Scientist: A tryptophan on a strand marks this site on anaphase-promoting complex subunit 10 from Oomycota, and our binder is a 67-residue helical minibinder.

The target is: MTDRDGRREVGDDAVWSLSSAKPGNGVDQLRDTRANGSFLSEADNMDTYWQSDGVQPHLINIQFSRKTAIKEVALYLDYKLDESYTPKKIAIRSGSTMHDLKEIHVQHIAEPNGWISIPLHTEQGSEQTALRTFFLQIVILAMHQNGRDTHIRQVKIYAPRETSVLDWTVPEATTLQFAAYSCIR

The starting binder is: SELERAMRNYDRAMADWMQALEERKEAKREPDTRRGRRDRRRAARDYYQAQRNHQRAYAEYLRALRQ

Backbone model:
């Protein structure tokens, strides 16, 4: 799905889980795209947020059913509103499952007031390519003012822009070929 | 062990939830008919049940890690 600025947001292709959440302030609020509860709005809803209520570090787990190319993670943070709940230091981990995650990036966050963009890519030779992963984990390592719990108002996961290529899927022709052959029995 | 059991339960709950996500995505492609709307409601219900089961399994896994 392409958002209004041309970036391809792929978070809906994943399952999202949180290490803890206050009831009513969980994944649905973190991913809420309806401003002020408007059904007709396509704008992201910055009035809602995830609020943790468990043991640090606070974790966002994002697991895709297929290996997915990711170029950017974006978080909406507002220090003026969230004060001691505002993340100060986060890590990004990547892997195939919960059990093989490796830290790929650490981000320090000053006093944010809006979107924080975290590019994710690997270098192959002299070129940068998008990270390809099954599992992405955002780790909240510290909050401002030595806070215990955290707020994040929105998270988006952006893939590289698709290039125009011949669309090839596993053809049902293979199935039809077997179906015709197996009808003898 | 308790940790190994919690890990297996987590992995099973995750697989179930991923399957429910795929079924929900399939239901979203159905036409806006009475059957299509019913299928979407069922897929959504199954998705959120799988999410709750996974959240429980994840909490148990985190507790086992701390012991």
């Amino acid at each position: 799905m392409t958002d209004r600025d041309g970036r391809r947001e792929v978070g809906d292709d994943a399952v999202w889980s949180l290490s803890s959440a206050k009831p009513g302030n969980g994944v649905d609020q973190l991913r809420d795209t309806r401003a002020n509860g408007s059904f007709l709005s396509e704008a992201d809803n910055m009035d809602t947020y995830w609020q943790s209520d468990g043991v640090q570090p606070h974790l966002i787990n994002i697991q895709f059913s297929r290996k997915t190319a990711i170029k950017e993670v974006a978080l909406y943070l507002d220090y003026k509103l969230d004060e001691s709940y505002t993340p100060k230091k986060i890590a990004i981990r990547s892997g195939s499952t919960m059990h093989d995650l490796k830290e790929i990036h650490v981000q320090h966050i000053a006093e944010p007031n809006g979107w924080i963009s975290i590019p994710l890519h690997t270098e192959q030779g002299s070129e940068q390519t998008a990270l390809r992963t099954f599992f992405l984990q955002i780790v909240i390592l510290a909050m401002h003012q030595n806070g215990r719990d955290t707020h994040i108002r929105q998270v988006k996961i952006y893939a590289p822009r698709e290039t125009s290529v011949l669309d090839w899927t596993v053809p049902e022709a293979t199935t039809l070929q077997f179906a015709a052959y197996s009808c003898i029995r | 062990s308790e940790l190994e059991r919690a890990m297996r339960n987590y992995d099973r709950a995750m697989a179930d939830w991923m399957q429910a996500l795929e079924e929900r995505k399939e239901a979203k492609r159905e036409p806006d008919t009475r059957r299509g709307r019913r299928d979407r409601r069922r897929a959504a219900r199954d998705y959120y049940q799988a999410q709750r089961n996974h959240q429980r399994a994840y909490a148990e896994y985190l507790r086992a890690l701390r012991q």

How should I read the outcomes?

Colleague: Every structure and every effect on binding is computed, not measured, so any of them may be mistaken. Each step mutates the running best binder and is compared with it.

Scientist: What does Q51->R do?

Colleague: Q51, on the binder's second helix, only grazes target W16. The mutation comes out ahead in the prediction and is kept. Arginine forms a salt bridge with target D28, so the gain probably comes from giving a nearly idle position a partner.

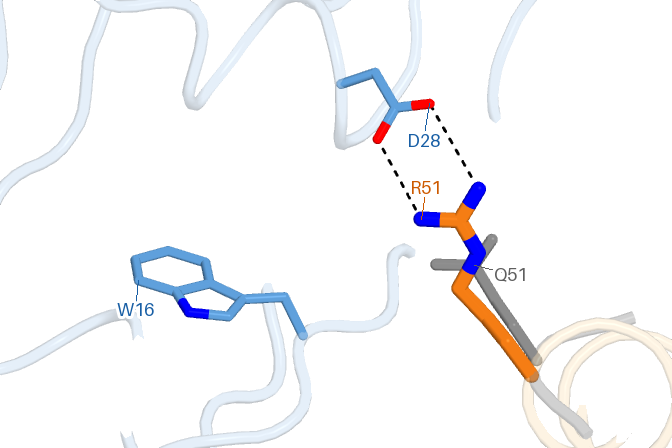
Q51->R beside target W16 and D28, with the old side chain gray, the new one orange and target residues blue. Throughout, dashed lines are the polar contacts of just the one model drawn; the description keeps to bonds found in a majority of the models.

Scientist: What about M7->Y, D11->L, M18->H and K25->M together?

Colleague: On the first helix, M7 rests against target H99, which D11 brushes. M18 covers target V15, Q63, F64 and S65, and K25 pairs with target D13. Predicted affinity falls sharply, and no reliable bound arrangement emerges. Polar histidine may suit that partly greasy patch poorly, but any of the four could be responsible.

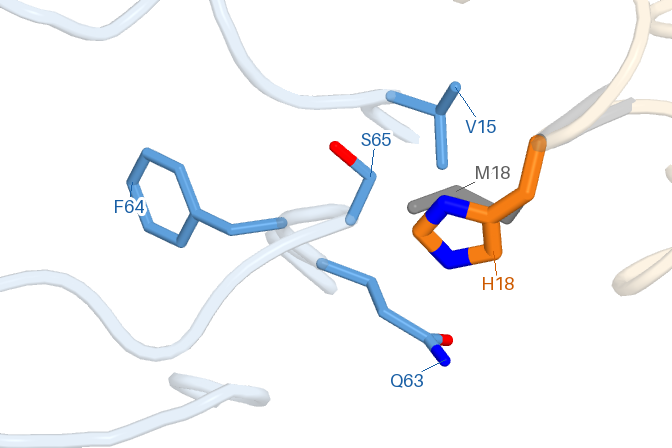
M18->H overlaid on the earlier pose, with target V15, Q63, F64 and S65.

Scientist: And L62->I?

Colleague: L62, on the second helix, lies against target S19. This variant is predicted to bind far worse. Isoleucine makes no lasting contact, although binder Y61 gains a hydrogen bond to target H99. Branching nearer the backbone may keep it from reaching where leucine does.

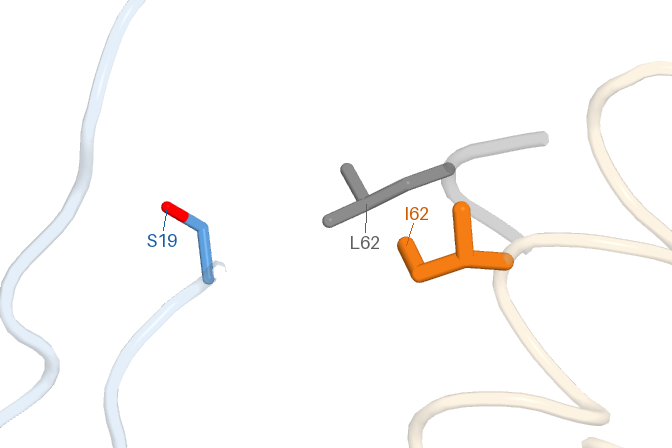
L62->I beside target S19.

Scientist: How do D11->T, M18->N, E22->Y and Y58->I fare?

Colleague: D11 and M18 sit as before, and E22 hydrogen-bonds to target S65. Y58, on the second helix, touches target L18, S19 and M98 and hydrogen-bonds to target N61. The set comes out far behind in the prediction, with no dependable placement. Losing packing from both helices is a plausible cause.

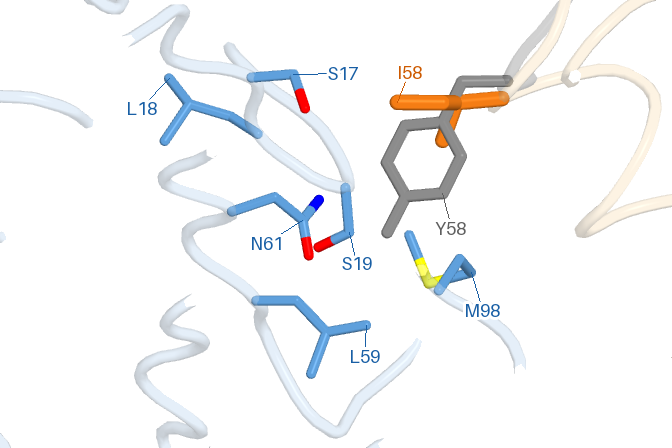
Y58->I overlaid on the earlier pose, with target S17, L18, S19, L59, N61 and M98.

Scientist: What happens with H54->L?

Colleague: H54, on the second helix, only skims target S17. Predicted affinity drops steeply, and the binder cannot be placed with confidence. So faint a contact doesn't explain the loss.

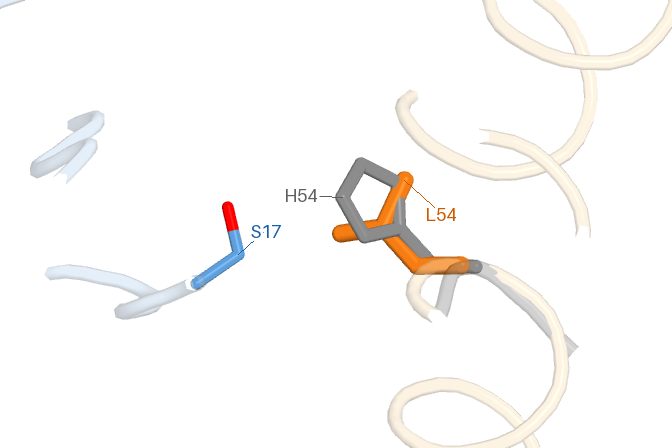
H54->L overlaid on the earlier pose, beside target S17.

Scientist: And M18->T?

Colleague: M18 spans target V15, Q63, F64 and S65. Predicted binding is about level, so methionine stays. The shorter threonine reaches only V15 and S65 of those. New packing by binder D11 and L21 may compensate.

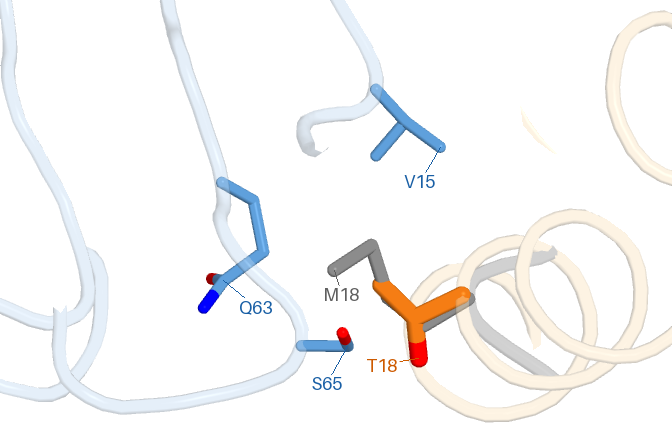
M18->T with target V15, Q63 and S65, the old binder overlaid on the new pose.

Scientist: What about M18->L?

Colleague: It replaces the same methionine on the same patch. This design is predicted to bind better and becomes the running best. Leucine touches target V15, Q63 and S65, while binder Y61 picks up target H99. Leucine probably offers similar hydrophobic bulk with less flexibility to lose on binding.

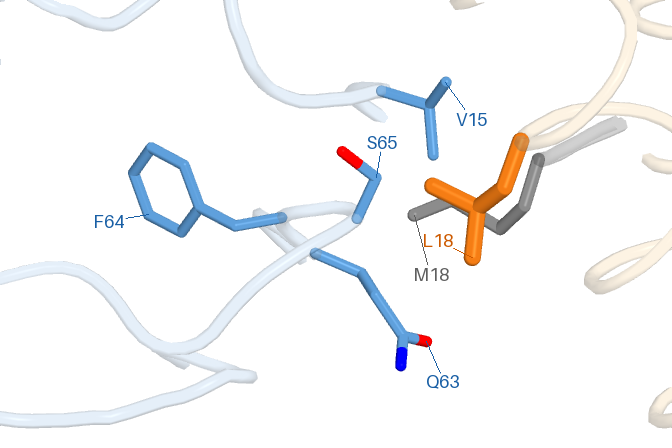
M18->L with target V15, Q63, F64 and S65.

Scientist: What do M14->L and K25->Q do?

Colleague: On the first helix, M14 lies against target V15 and Q63, and K25 makes its salt bridge with target D13. Predicted affinity rises, and both are carried forward. L14 keeps target Q63, Q25 hydrogen-bonds to the backbone of target D12, and binder Y10 gains a hydrogen bond to target Q63. The new bonds may outweigh the lost bridge, though neither mutation can be credited alone.

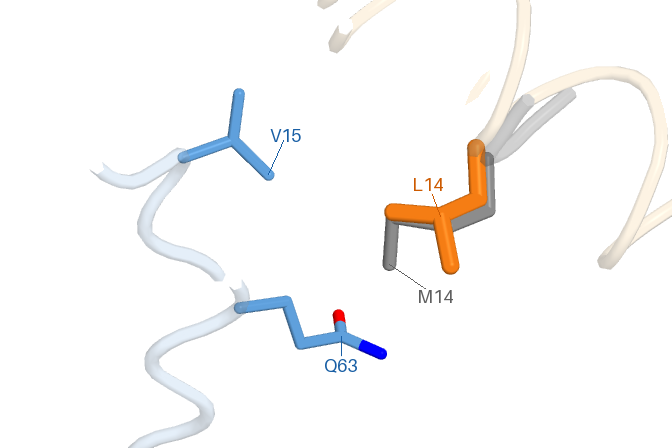
M14->L with target V15 and Q63.

Scientist: And L21->N?

Colleague: L21, on the first helix, rests on target D13, A14 and V15. The prediction hardly moves, so the running best is unchanged. Asparagine still touches target V15, and its amide hydrogen-bonds to the target backbone at D12 and D13, apparently an even trade for greasy contact.

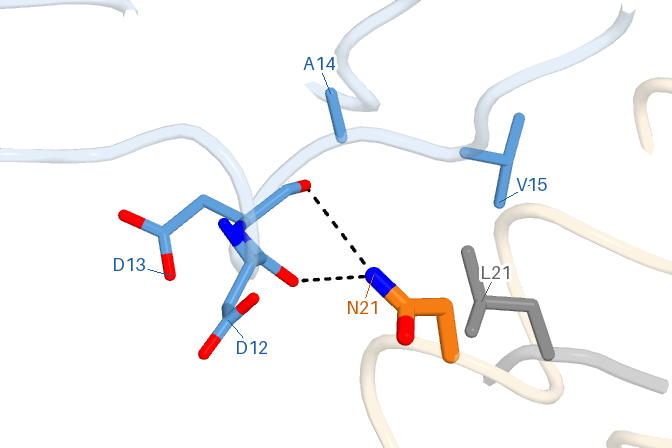
L21->N with target D12, D13, A14 and V15.

Scientist: How about L21->V, E22->N, H54->T and Y61->N?

Colleague: L21 sits as before, E22 has no stable partner here, H54 brushes target S17 and Q63, and Y61 leans on target M98. The variant is predicted to bind much worse, and its placement is uncertain. Smaller side chains may give up too much packing, but the effects can't be separated.

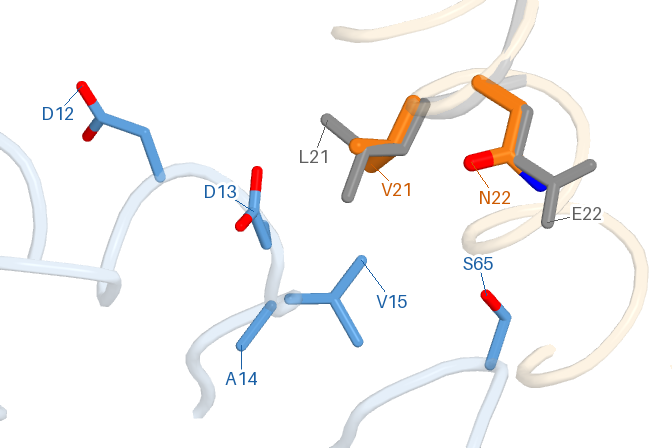
L21->V and E22->N overlaid on the earlier pose, with target D12, D13, A14, V15 and S65.

Scientist: And W17->H, L21->N, Q25->L and Y58->F?

Colleague: W17, on the first helix, covers target V15, W16 and S17. L21 and Q25 meet the target stretch from D12 to V15, and Y58 hydrogen-bonds to target N61. The combination comes out ahead in the prediction, and all four are kept. H17 retains only target V15, N21 makes its two backbone bonds, and L25 scarcely reaches the target. F58 nestles against target S17, L18, S19, L59 and N61, while binder Q55 bonds to the backbone of target L18. The ring may seat better without its hydroxyl, though this step doesn't isolate that.

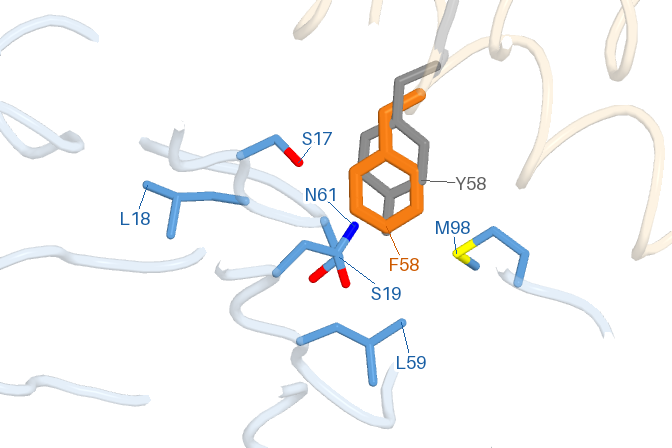
Y58->F with target S17, L18, S19, L59, N61 and M98.

Scientist: What comes of E22->M with R24->E?

Colleague: Both make hydrogen bonds from the first helix, E22 to target S65 and R24 to the backbone of target D12. Predicted affinity is essentially unchanged, and neither mutation is adopted. Both bonds vanish, suggesting they contribute little, perhaps because water competes for them.

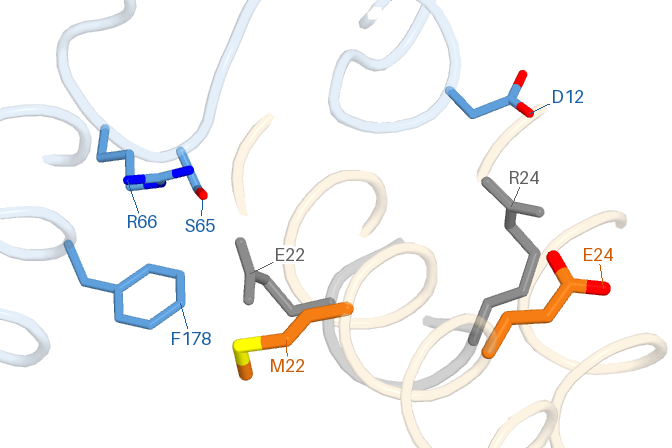
E22->M and R24->E with target D12, S65, R66 and F178.

Scientist: And R51->H?

Colleague: R51 holds the salt bridge with target D28. The two designs come out about even in the prediction, so arginine remains. Histidine touches target V27 and hydrogen-bonds to the backbone of target W16, which probably makes up for the charge pair.

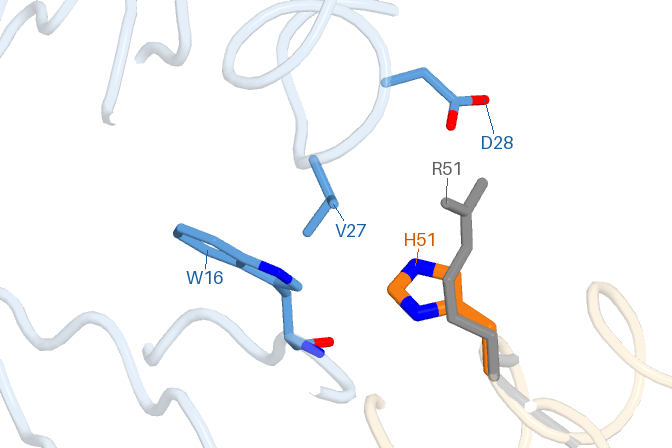
R51->H with target W16, V27 and D28.

Scientist: What about L25->Q and D39->N?

Colleague: L25 grazes target D12 and D13, while D39, on the second helix, has no regular target partner. Predicted binding holds steady, and the pair is dropped. Q25 regains its backbone bond to target D12 and N39 stays unengaged, so that bond seems to add little here.

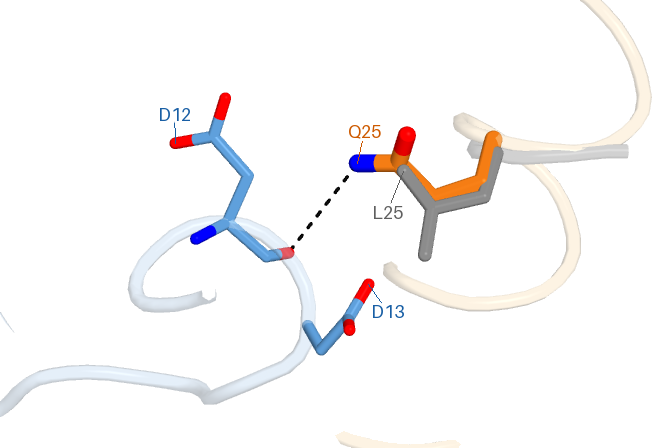
L25->Q with target D12 and D13.

Scientist: How do L14->T and H54->S do?

Colleague: L14 touches target Q63, and H54 skims target V15, S17 and Q63. The prediction is a near tie, leaving the running best in place. T14 keeps its contact and S54 grazes target S17. Binder Y10 gains a bond to target N61 as Q55 loses target L18, changes that may cancel. Histidine is apparently not essential at binder position 54.

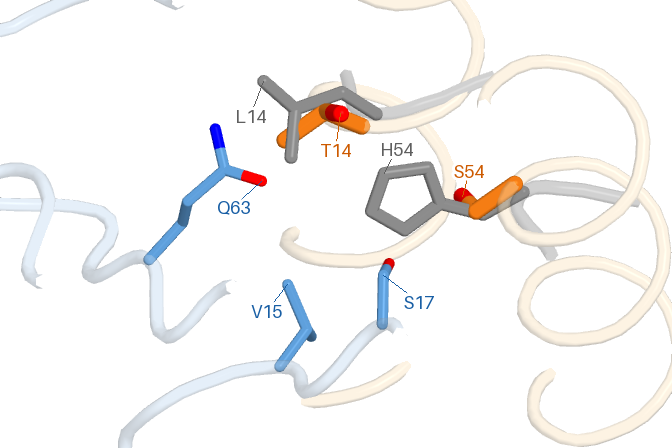
L14->T and H54->S with target V15, S17 and Q63.

Scientist: And H17->Y?

Colleague: H17 rests on target V15. Predicted affinity stays about the same, and histidine is retained. The larger ring adds packing and a backbone hydrogen bond at target W16, but binder Q55 and F58 lose packing on target L18 and L59, possibly offsetting that.

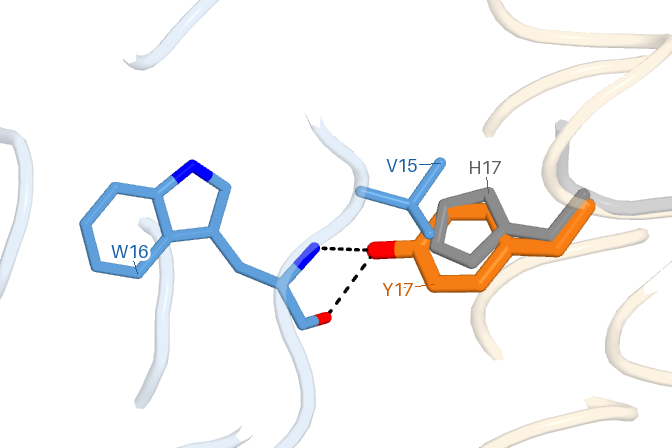
H17->Y with target V15 and W16.

Scientist: What about M7->S, R51->I, F58->Q and Y61->V?

Colleague: M7 touches target H99, R51 pairs with target D28, F58 covers the patch around target L59, and Y61 meets target M98. This design falls far behind in the prediction. S7 hydrogen-bonds to target H99 and V61 keeps its contact, but I51 has no partner. Q58 hydrogen-bonds to target N61 and the backbone of target L18. These bonds probably cannot replace the ring and salt bridge together.

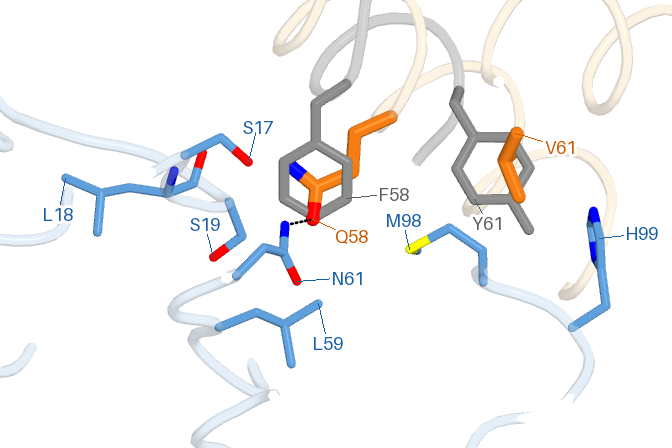
F58->Q and Y61->V with target S17, L18, S19, L59, N61, M98 and H99.

Scientist: Which design is best overall?

Colleague: The one carrying M14->L, W17->H, M18->L, L21->N, K25->L, Q51->R and Y58->F. It is predicted to bind far better than the start, with a confidently modelled interface.

Its sequence is: SELERAMRNYDRALADHLQANEERLEAKREPDTRRGRRDRRRAARDYYQARRNHQRAFAEYLRALRQ

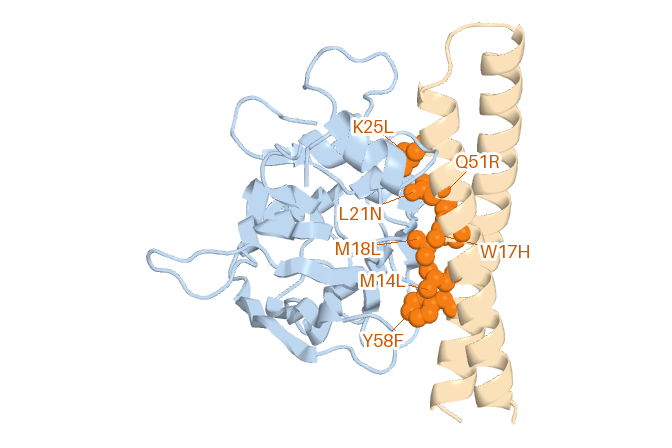
The whole final complex, with the target pale blue, the binder pale orange and the changed side chains as orange spheres.

Scientist: So what does this target want from a binder?

Colleague: The predictions favor hydrophobic packing from both helices, edged with polar contacts. On the first, that means leucine at 18 over target V15 and F64, with Y10 and L14 at target Q63 and either leucine or asparagine at 21. On the second, they favor an aromatic ring at 58 near target S19 and N61, leucine at 62, and a residue at 51 that finds a partner, such as arginine at target D28 or histidine at target W16.

Binder positions 17, 22, 24 and 25 look more tolerant, and extra hydrogen bonds alone don't reliably raise predicted affinity. The predictions argue against isoleucine at 62 and leucine at 54 and, less certainly because other mutations accompany them, against histidine or asparagine at 18 and losing the ring at 58.